# Fitting a nanobody to a helical face of RelE

The chemical problem at this site is that greasy and polar side chains share one small surface. The target, the addiction module toxin RelE from Bacteroidota, presents a helix on which leucines, a tyrosine and an isoleucine lie among an arginine, a glutamine and asparagines. A binder has to cover the hydrophobic groups while finding partners for any polar ones it cuts off from water.

Target sequence: MRIISVKKFKDFSCGHPDSGRQLNLLVNYLKIENFENLNRVKNFFPYCSILKNNRVVLNICGNKYRAVLKFNFEMHICYVKFIDTHAEYDKINANTI

Starting design, a nanobody of 118 residues: QVKLEESGGGLVQAGGSLRLSCAASGSTSTINLMGWFRQAPGKEREFVADIIFIGGKTYYADSVKGRFTIYRDNYKNTVYLQMNSLKPEDTAVYYCNAMVLRLNREYWGQGTQVTVSS

The predicted pose of the binder on its target:
Amino acid sequence: MRIISVKKFKDFSCGHPDSGRQLNLLVNYLKIENFENLNRVKNFFPYCSILKNNRVVLNICGNKYRAVLKFNFEMHICYVKFIDTHAEYDKINANTI
Amino acid sequence: QVKLEESGGGLVQAGGSLRLSCAASGSTSTINLMGWFRQAPGKEREFVADIIFIGGKTYYADSVKGRFTIYRDNYKNTVYLQMNSLKPEDTAVYYCNAMVLRLNREYWGQGTQVTVSS
């Protein structure tokens, strides 16, 4: 998948160094894996949350951080919509961001 | 269901070398990343090195970059940490770590002591 954008993860890791390992790992797997649909994403991340508008929520570093990804399967694109703490995630609508 | 066993720790003089090994057993095909952390007495556990299994990318803490090398033996489910030019500041318990993305889980070894004398 093409990731738009890895910069959001890199910027977050600079301010939250404990997230760097798992975000690097996630980026490497997202780049190489070709997810055809949400079922393939759910099979790869069984504990992810599936939301509206091809959105997926992942826990990062246990329950400390949340990432929201939006997929365009036809174009093979993964958008990084959100990466922040659990508390900041509770303030947003993950379906619309 | 992943078990990690570290080995290769010991006592070495400053400037010396050691090679740590971490053998993974159990559901090893699910492992996506293995790495090393260390903890000195009275300090927080700190990152040392990672290897991502897909593509083989490696990452190092600045304090060990150029001196330590992480590498993997795919056939033995074993990851190594080659530690060169050792300093007294490298004295710590070294822990192996594995990440399984599919399970959103980390696994830790029990640690191996590395002591670097002046």
């Amino acid at each position: 998948m093409r990731i738009i954008s890895v910069k959001k993860f890199k910027d977050f890791s600079c301010g939250h160094p404990d997230s760097g390992r798992q975000l690097n790992l996630l980026v490497n797997y997202l780049k190489i894996e070709n997810f055809e649909n949400l079922n393939r994403v759910k099979n790869f991340f069984p504990y992810c949350s599936i939301l509206k508008n091809n959105r997926v929520v992942l826990n990062i570093c246990g329950n400390k951080y949340r990432a929201v990804l939006k997929f365009n399967f036809e174009m093979h694109i993964c958008y990084v919509k959100f990466i922040d703490t659990h508390a900041e995630y509770d303030k947003i609508n993950a379906n619309t961001i | 269901q992943v078990k990690l066993e570290e080995s290769g720790g010991g006592l070495v003089q400053a400037g010396g070398s050691l090679r740590l090994s971490c053998a993974a057993s159990g559901s090893t095909s699910t492992i996506n990343l293995m790495g090393w952390f260390r903890q000195a007495p009275g300090k927080e556990r700190e990152f040392v090195a990672d290897i991502i299994f897909i593509g083989g990318k490696t990452y190092y803490a600045d304090s060990v970059k150029g001196r330590f090398t992480i590498y993997r033996d795919n056939y033995k489910n074993t990851v190594y940490l080659q530690m060169n030019s050792l300093k007294p500041e490298d004295t710590a318990v070294y822990y192996c770590n594995a990440m399984v993305l599919r399970l959103n889980r980390e696994y830790w070894g029990q640690g191996t002591q590395v002591t670097v004398s002046s």

Every structure and every effect on binding described here comes from computational prediction, not from an experiment at the bench. Nanobody residues are numbered straight along the chain, without an antibody numbering scheme. Each round makes one mutation in the incumbent, the best design so far, and is judged against it.

## Round 1: Arg102Val

In the starting design, Arg102 of CDR3 hydrogen-bonds to the backbone of target Asn43 and rests against Pro46. The Arg102Val variant shows poorer predicted binding, and we keep the starting design.

Valine still reaches Pro46, but its side chain cannot make the hydrogen bond. Over in CDR2, Ile54 picks up target Glu33 and Tyr59 bonds to target Asn28, evidently without making up the difference. The lost bond may contribute, as may the fit of a branched side chain in this loop.

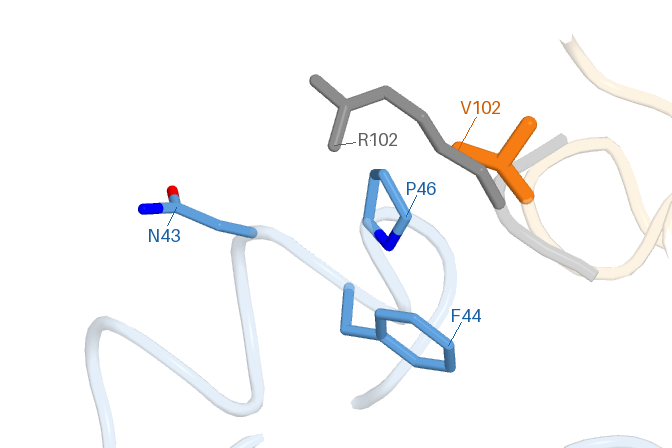
Arg102Val beside target Asn43, Phe44 and Pro46, with the old side chain in gray, the new one in orange and the target's residues in blue. Only one of the repeated predictions is pictured each time, with dashes for its possible hydrogen bonds; the text goes by what most predictions agree on, which may be fewer bonds.

## Round 2: Leu101Phe

Leu101, also in CDR3, lies in a hydrophobic patch formed by target Leu25, Tyr29 and Phe45. As far as binding the target goes, Leu101Phe is predicted to be detrimental, and it is dropped.

The ring keeps Leu25 and Phe45 and reaches Leu26 and Ile60, but gives up Tyr29. Binder Leu103 and Asn104 also find new contacts, while Ile52 loses target Asn24. My reading is that the patch suits leucine's shape, and that a rigid ring fits only by changing how the loop sits.

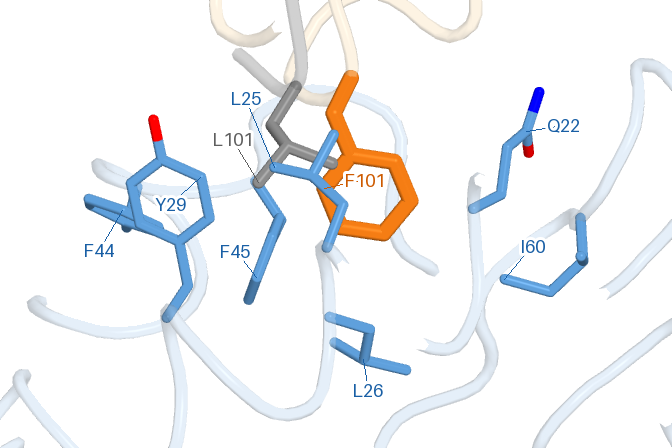
Leu101Phe among target Gln22, Leu25, Leu26, Tyr29, Phe44, Phe45 and Ile60.

## Round 3: Asn32Ile

Asn32 in the binder's CDR1 leans on target Leu25 and Tyr29 and makes a hydrogen bond to the tyrosine. The predicted effect of Asn32Ile on binding is strongly unfavorable, so the incumbent stands.

The variant cannot be placed on the target with confidence, which leaves no new contacts to interpret. Isoleucine might seem a natural neighbor for leucine and tyrosine, but it has no amide to offer. I suspect that asparagine's hydrogen bond helps fix the position of CDR1.

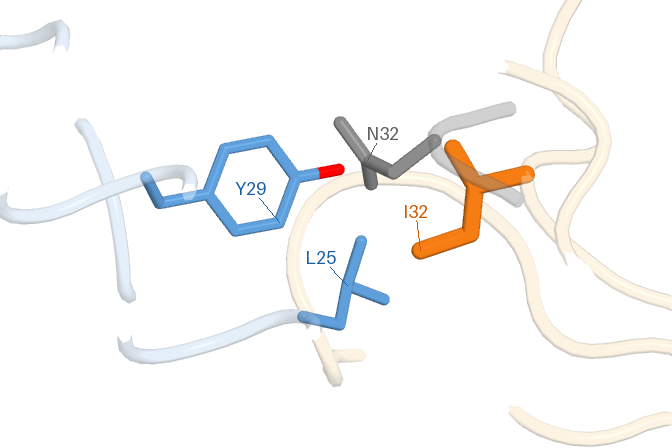
Asn32Ile with target Leu25 and Tyr29.

## Round 4: Ile54Tyr

Ile54 in CDR2 covers target Asn28, Tyr29 and Ile32, toward the end of the helix. I'd call Ile54Tyr about neutral for predicted binding, and isoleucine stays.

Tyrosine holds on to Tyr29 and Ile32 but lets go of Asn28. Elsewhere, binder Leu101 gains target Leu26 and Leu103 gains Tyr47, while Ile52 loses Asn24. There seems to be room for the ring here, but no net reward for its extra surface.

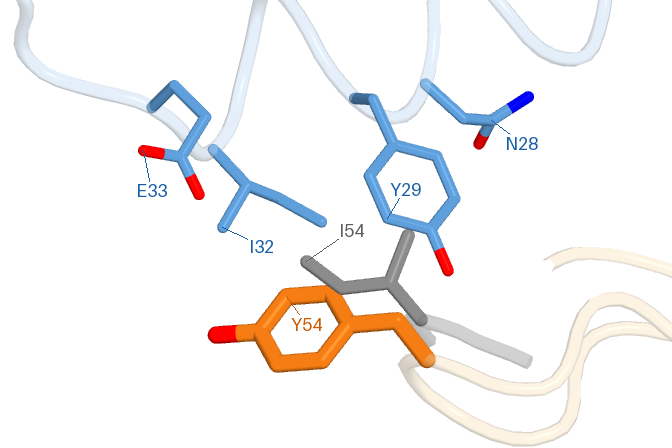
Ile54Tyr with target Asn28, Tyr29, Ile32 and Glu33.

## Round 5: Arg102Ala

We return to Arg102, with its bond to the backbone of target Asn43 and its contact with Pro46. The Arg102Ala variant shows better predicted binding and becomes the incumbent.

Alanine only grazes target Phe44, Pro46 and Tyr47. Other parts of the interface adjust: Ile54 gains a backbone hydrogen bond to target Tyr29 and a contact with Glu33, and Leu103 meets target Tyr47. Binder Phe47 and Asp50 lose some packing against Arg21, and Ile52 loses Asn24.

Since alanine cannot bond to Asn43 either, the loss of that bond is not enough to explain the valine result. Perhaps a small, unbranched residue lets the loops settle in a way that valine does not.

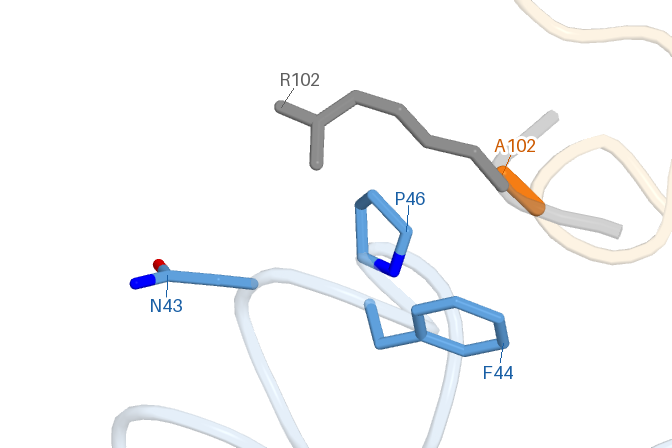
Arg102Ala beside target Asn43, Phe44 and Pro46.

## Round 6: Phe53Lys

Phe53 in CDR2 makes only glancing contact with target Tyr29. As far as binding the target goes, Phe53Lys is expected to be roughly neutral, and it is not carried forward.

Lysine brushes Tyr29 just as lightly. Binder Asn104 gains a bond to the backbone of target Cys61, while Ile54 and Tyr59 shed some contacts along the helix. That a charged chain can stand in for an aromatic ring suggests this side chain does little at the interface.

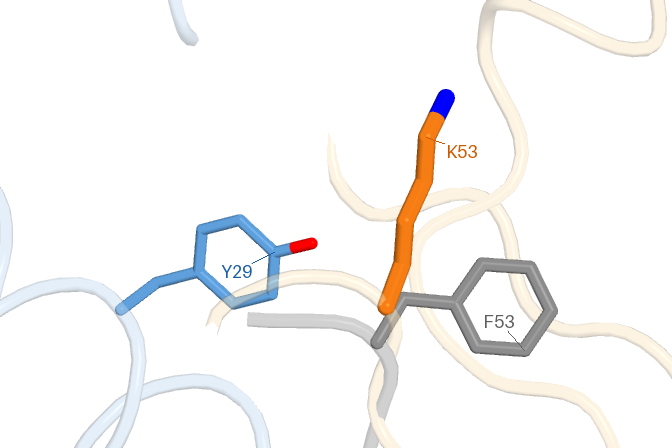
Phe53Lys near target Tyr29.

## Round 7: Leu33Ile

Leu33 in CDR1 sits against target Leu25, in the middle of the helical face. The modelled effect of Leu33Ile on binding is unfavorable, and leucine remains.

Isoleucine still touches Leu25, and binder Asn32 gains a backbone bond to target Tyr29. However, Ile54 loses target Asn28 and Glu33, and Tyr59 loses Asn24. The same losses are tolerated in the previous round, so they hardly explain this result. Moving the branch closer to the backbone may simply make a poorer fit.

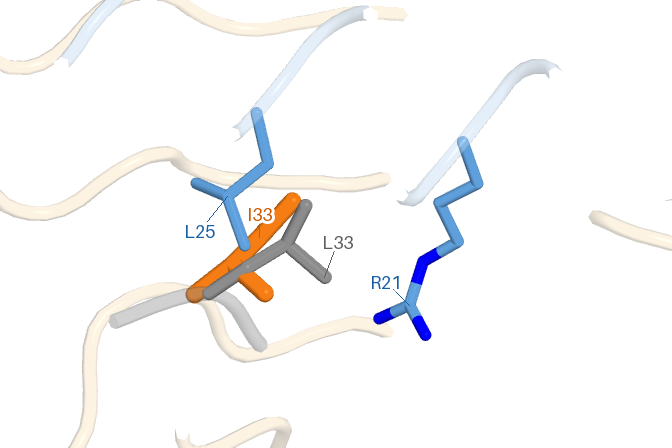
Leu33Ile with target Arg21 and Leu25.

## Round 8: Leu33Glu

The same Leu33, whose partner is target Leu25, now becomes an acid. I'd call Leu33Glu a loser for predicted binding, so the incumbent is unchanged.

The glutamate keeps the Leu25 contact and forms a salt bridge with target Arg21, while binder Met99 loses Arg21 and Tyr59 loses Asn24. That arginine already pairs with binder Asp50 and Glu106. Another carboxylate probably adds too little to pay for stripping its water beside a leucine. Taken with the isoleucine result, this suggests that both shape and hydrophobicity matter here.

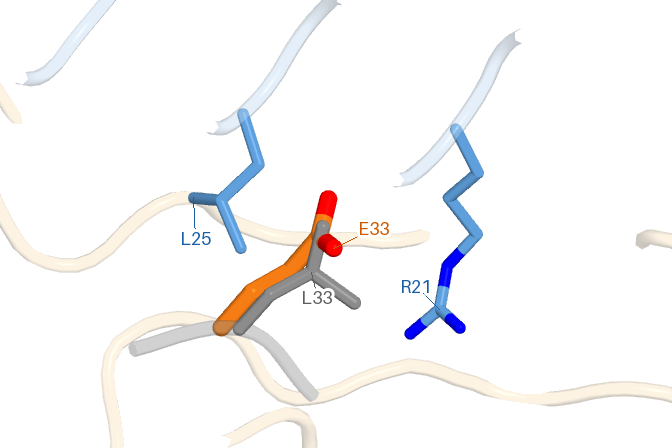
Leu33Glu with target Arg21 and Leu25.

## Round 9: Leu101Tyr

This mutation replaces Leu101 in its patch of target Leu25, Tyr29 and Phe45. The Leu101Tyr variant shows much poorer predicted binding and is discarded.

No reliable bound arrangement emerges, so any explanation is an inference. Phenylalanine already fares worse than leucine here, and tyrosine adds a hydroxyl that would need both room and a partner in largely nonpolar surroundings.

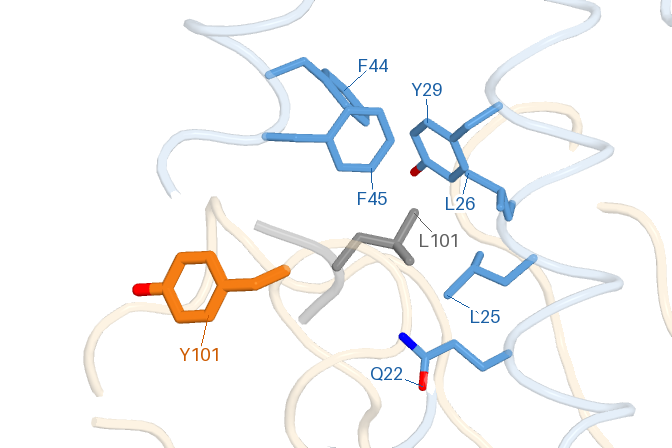
Leu101Tyr, laid onto the earlier design's pose, among target Gln22, Leu25, Leu26, Tyr29, Phe44 and Phe45.

## Round 10: Thr30Ile

Thr30 in CDR1 has no consistent contact with the target. As far as binding goes, Thr30Ile is predicted to be beneficial, and it joins Arg102Ala in the incumbent.

Isoleucine does not engage the target either, and the only change at the interface is that binder Tyr59 loses target Asn24. The contacts do not explain the gain. An effect on the conformation of CDR1 is possible, but that is a guess.

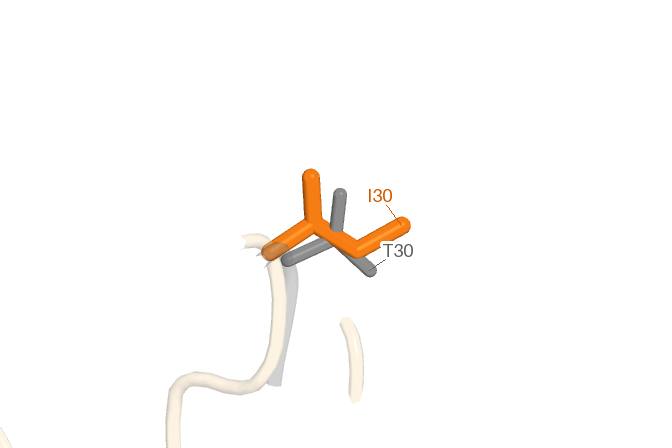
Thr30Ile, with no target residue close enough to be drawn.

## Round 11: Ile54Phe

In the present incumbent, Ile54 touches target Asn28, Tyr29, Ile32 and Glu33, and its backbone bonds to Tyr29. Ile54Phe has an unfavorable effect on computed binding, and we keep isoleucine.

Phenylalanine preserves the backbone bond and the contacts with Tyr29 and Ile32, but misses Asn28 and Glu33. Neither ring tried here improves on isoleucine, which may follow the helix surface more closely. Tyrosine's milder result could reflect its hydroxyl or the earlier design in which it is tested.

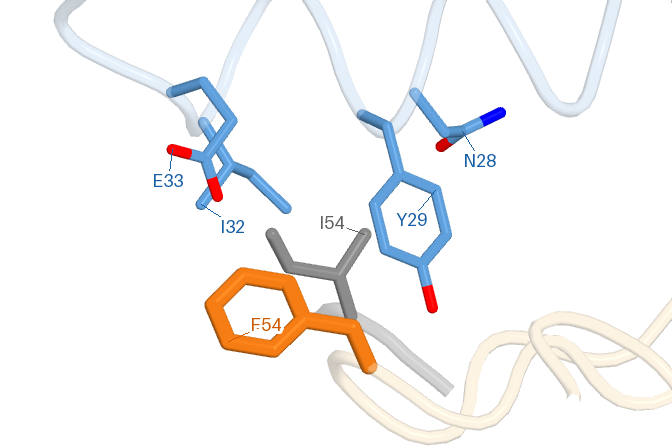
Ile54Phe with target Asn28, Tyr29, Ile32 and Glu33.

## Round 12: Gly35Val

Gly35, at the end of CDR1, lies just within reach of target Arg21. I'd call Gly35Val a loser for modelled binding, and glycine stays.

Valine presses against Arg21, and binder Leu33 now touches it too. But the arginine loses its hydrogen bond with Asn97, its salt bridge with Glu106 and its contact with Met99. The space left by glycine appears to be what lets Arg21 reach these CDR3 partners, and filling it trades well-placed polar bonds for mere contact.

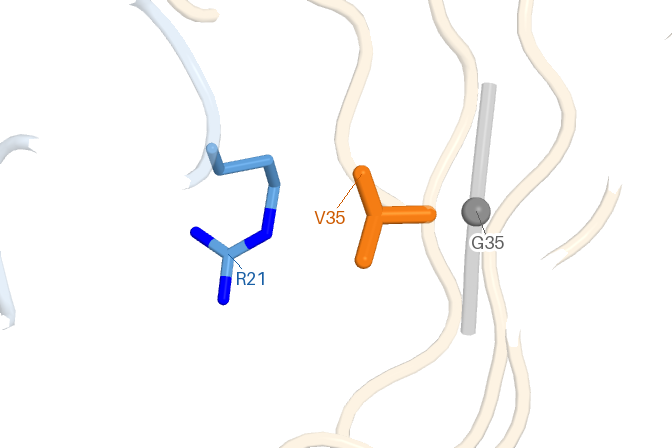
Gly35Val next to target Arg21.

## Round 13: Leu103Pro

Leu103 in CDR3 only skims target Tyr47. The Leu103Pro variant shows far poorer predicted binding and is set aside.

Proline makes firmer contact with Tyr47, and binder Lys57, Tyr59 and Leu101 all gain contacts along the helix. Next door, though, Asn104 loses its hydrogen bond to target Gln22. Proline restricts the backbone and removes an amide hydrogen, so it may bend CDR3 out of a useful shape. The added contacts would be a misleading guide here.

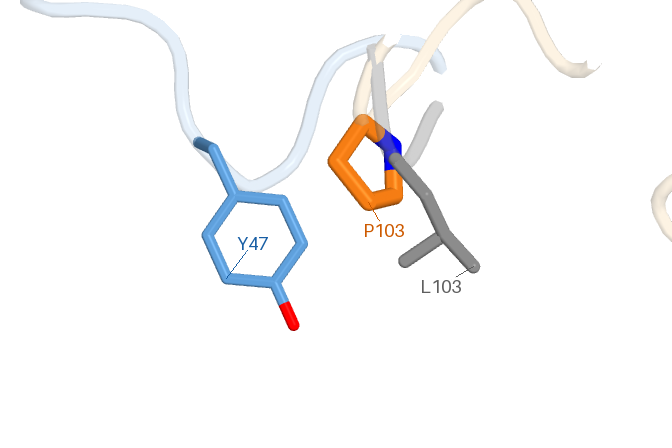
Leu103Pro beside target Tyr47.

## Round 14: Asp50Ala

Asp50 in CDR2 forms a salt bridge with target Arg21. As far as binding the target goes, Asp50Ala is predicted to be severely detrimental, and the aspartate is retained.

Alanine makes no lasting contact with the target, and binder Ile54 also slips off target Glu33. The likely cost is an arginine held in the interface with its charge less well compensated. Binder Glu106 apparently cannot do that job alone.

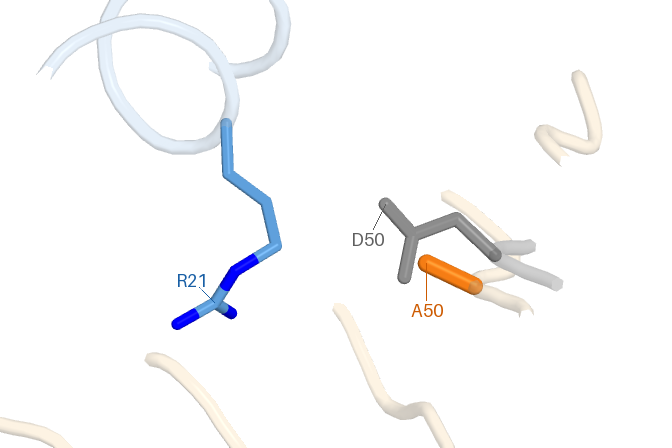
Asp50Ala next to target Arg21.

## Round 15: Met99His

Met99 in CDR3 stretches across target Arg21, Gln22 and Leu25. The computed effect of Met99His on binding is strongly unfavorable, so the incumbent holds.

Histidine keeps Gln22 and Leu25 but loses Arg21, against which binder Asp50 now packs more closely. A rigid, polar ring is probably a poor substitute for a flexible, nonpolar chain that can lie along the arginine and cover the leucine at once.

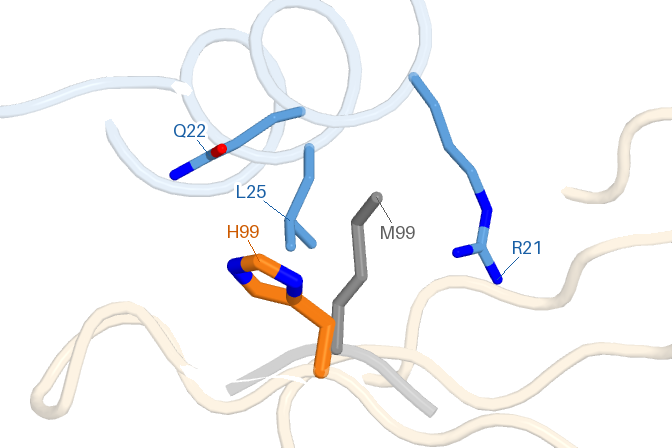
Met99His with target Arg21, Gln22 and Leu25.

## Round 16: Met99Leu

Now leucine replaces Met99 over the same target Arg21, Gln22 and Leu25. I'd call Met99Leu a heavy loser for predicted binding, and methionine stays.

Leucine reaches only Leu25, and binder Tyr59 regaining target Asn24 does not compensate. Hydrophobicity alone is therefore not enough. Both replacements lose Arg21, which points to methionine's length and unbranched shape as the useful properties.

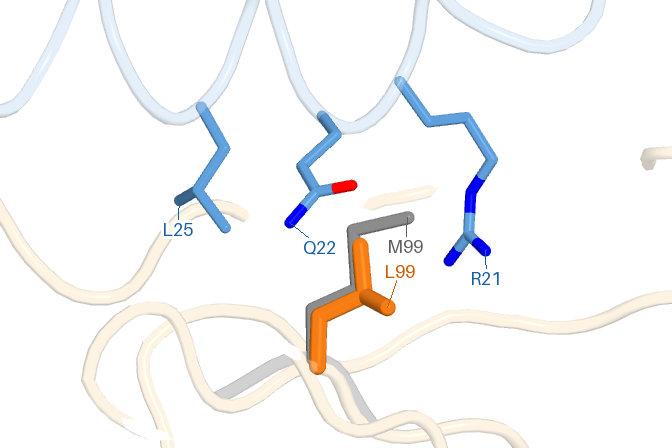
Met99Leu with target Arg21, Gln22 and Leu25.

## Round 17: Ala102Arg

Ala102 lightly touches target Phe44, Pro46 and Tyr47, and this mutation restores the original arginine in a design that now carries Thr30Ile. The Ala102Arg variant shows essentially unchanged predicted binding, so alanine stays.

Arginine recovers its bond to the Asn43 backbone and its contact with Pro46, and binder Tyr59 regains target Asn24. This tempers round 5: alanine's advantage either depends on the rest of the design or is less secure than it first looks. The contacts do not settle which.

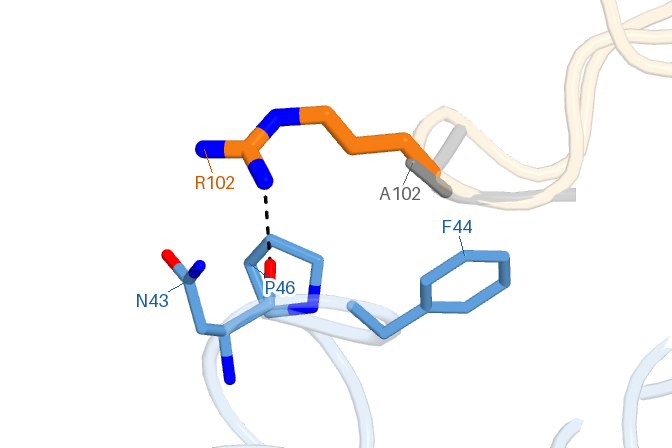
Ala102Arg beside target Asn43, Phe44 and Pro46.

## Round 18: Gly55Asn

Gly55 in CDR2 makes only faint contact with target Ile32. As far as binding the target goes, Gly55Asn is predicted to be beneficial, and the variant becomes the incumbent.

The new side chain hydrogen-bonds to target Asn28 and rests against Ile32, while binder Asn32 gains a backbone bond to target Tyr29. Asparagine plausibly suits this spot because it supplies a polar partner and some packing together. It also adopts many of the backbone conformations that glycine takes in turns.

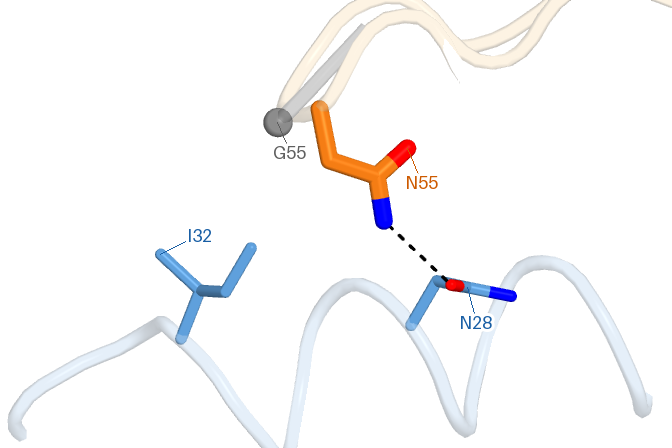
Gly55Asn with target Asn28 and Ile32.

## The final design: Thr30Ile + Gly55Asn + Arg102Ala

The best design overall carries these three mutations. Its predicted binding is far better than that of the starting nanobody, and its interface is modelled with confidence.

Final sequence: QVKLEESGGGLVQAGGSLRLSCAASGSTSIINLMGWFRQAPGKEREFVADIIFINGKTYYADSVKGRFTIYRDNYKNTVYLQMNSLKPEDTAVYYCNAMVLALNREYWGQGTQVTVSS

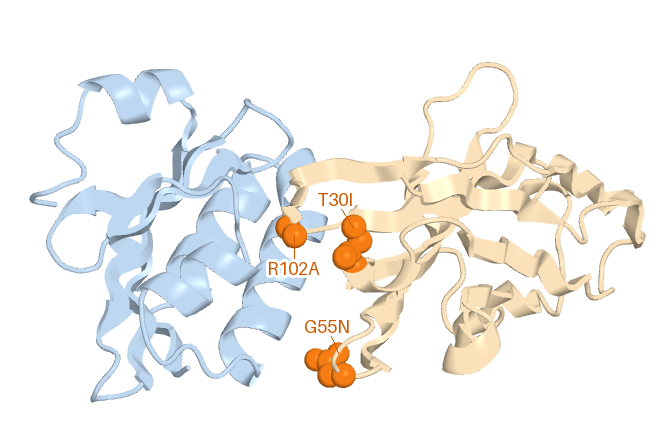
The whole final complex, with the target in pale blue, the binder in pale orange and the side chains that differ from the start as orange spheres.

## What this target wants from a binder

The predictions favor a binder that surrounds target Arg21. Asp50 and Glu106 supply negative charge, Asn97 adds a hydrogen bond, and framework Phe37 and Phe47 lie alongside. Of these, only Asp50 is tested directly, and removing it is very costly. The site also seems to need the open space of Gly35 and the long, flexible chain of Met99.

Around target Leu25 and Tyr29, the predictions favor leucines at binder positions 33 and 101 and a hydrogen-bonding asparagine at 32. Toward target Asn28 and Ile32, they favor isoleucine at 54 and a small amide at 55. At the edges, position 53 tolerates lysine, position 102 takes alanine or arginine better than valine, and isoleucine at 30 helps for reasons the contacts do not reveal.

The changes to avoid, on these predictions, are rings at 101, a ring or branch at 99, bulk at 35, an acid or an early branch at 33, and proline at 103. Extra contact is no assurance of stronger predicted binding, especially when it displaces the polar partners that the helix already has.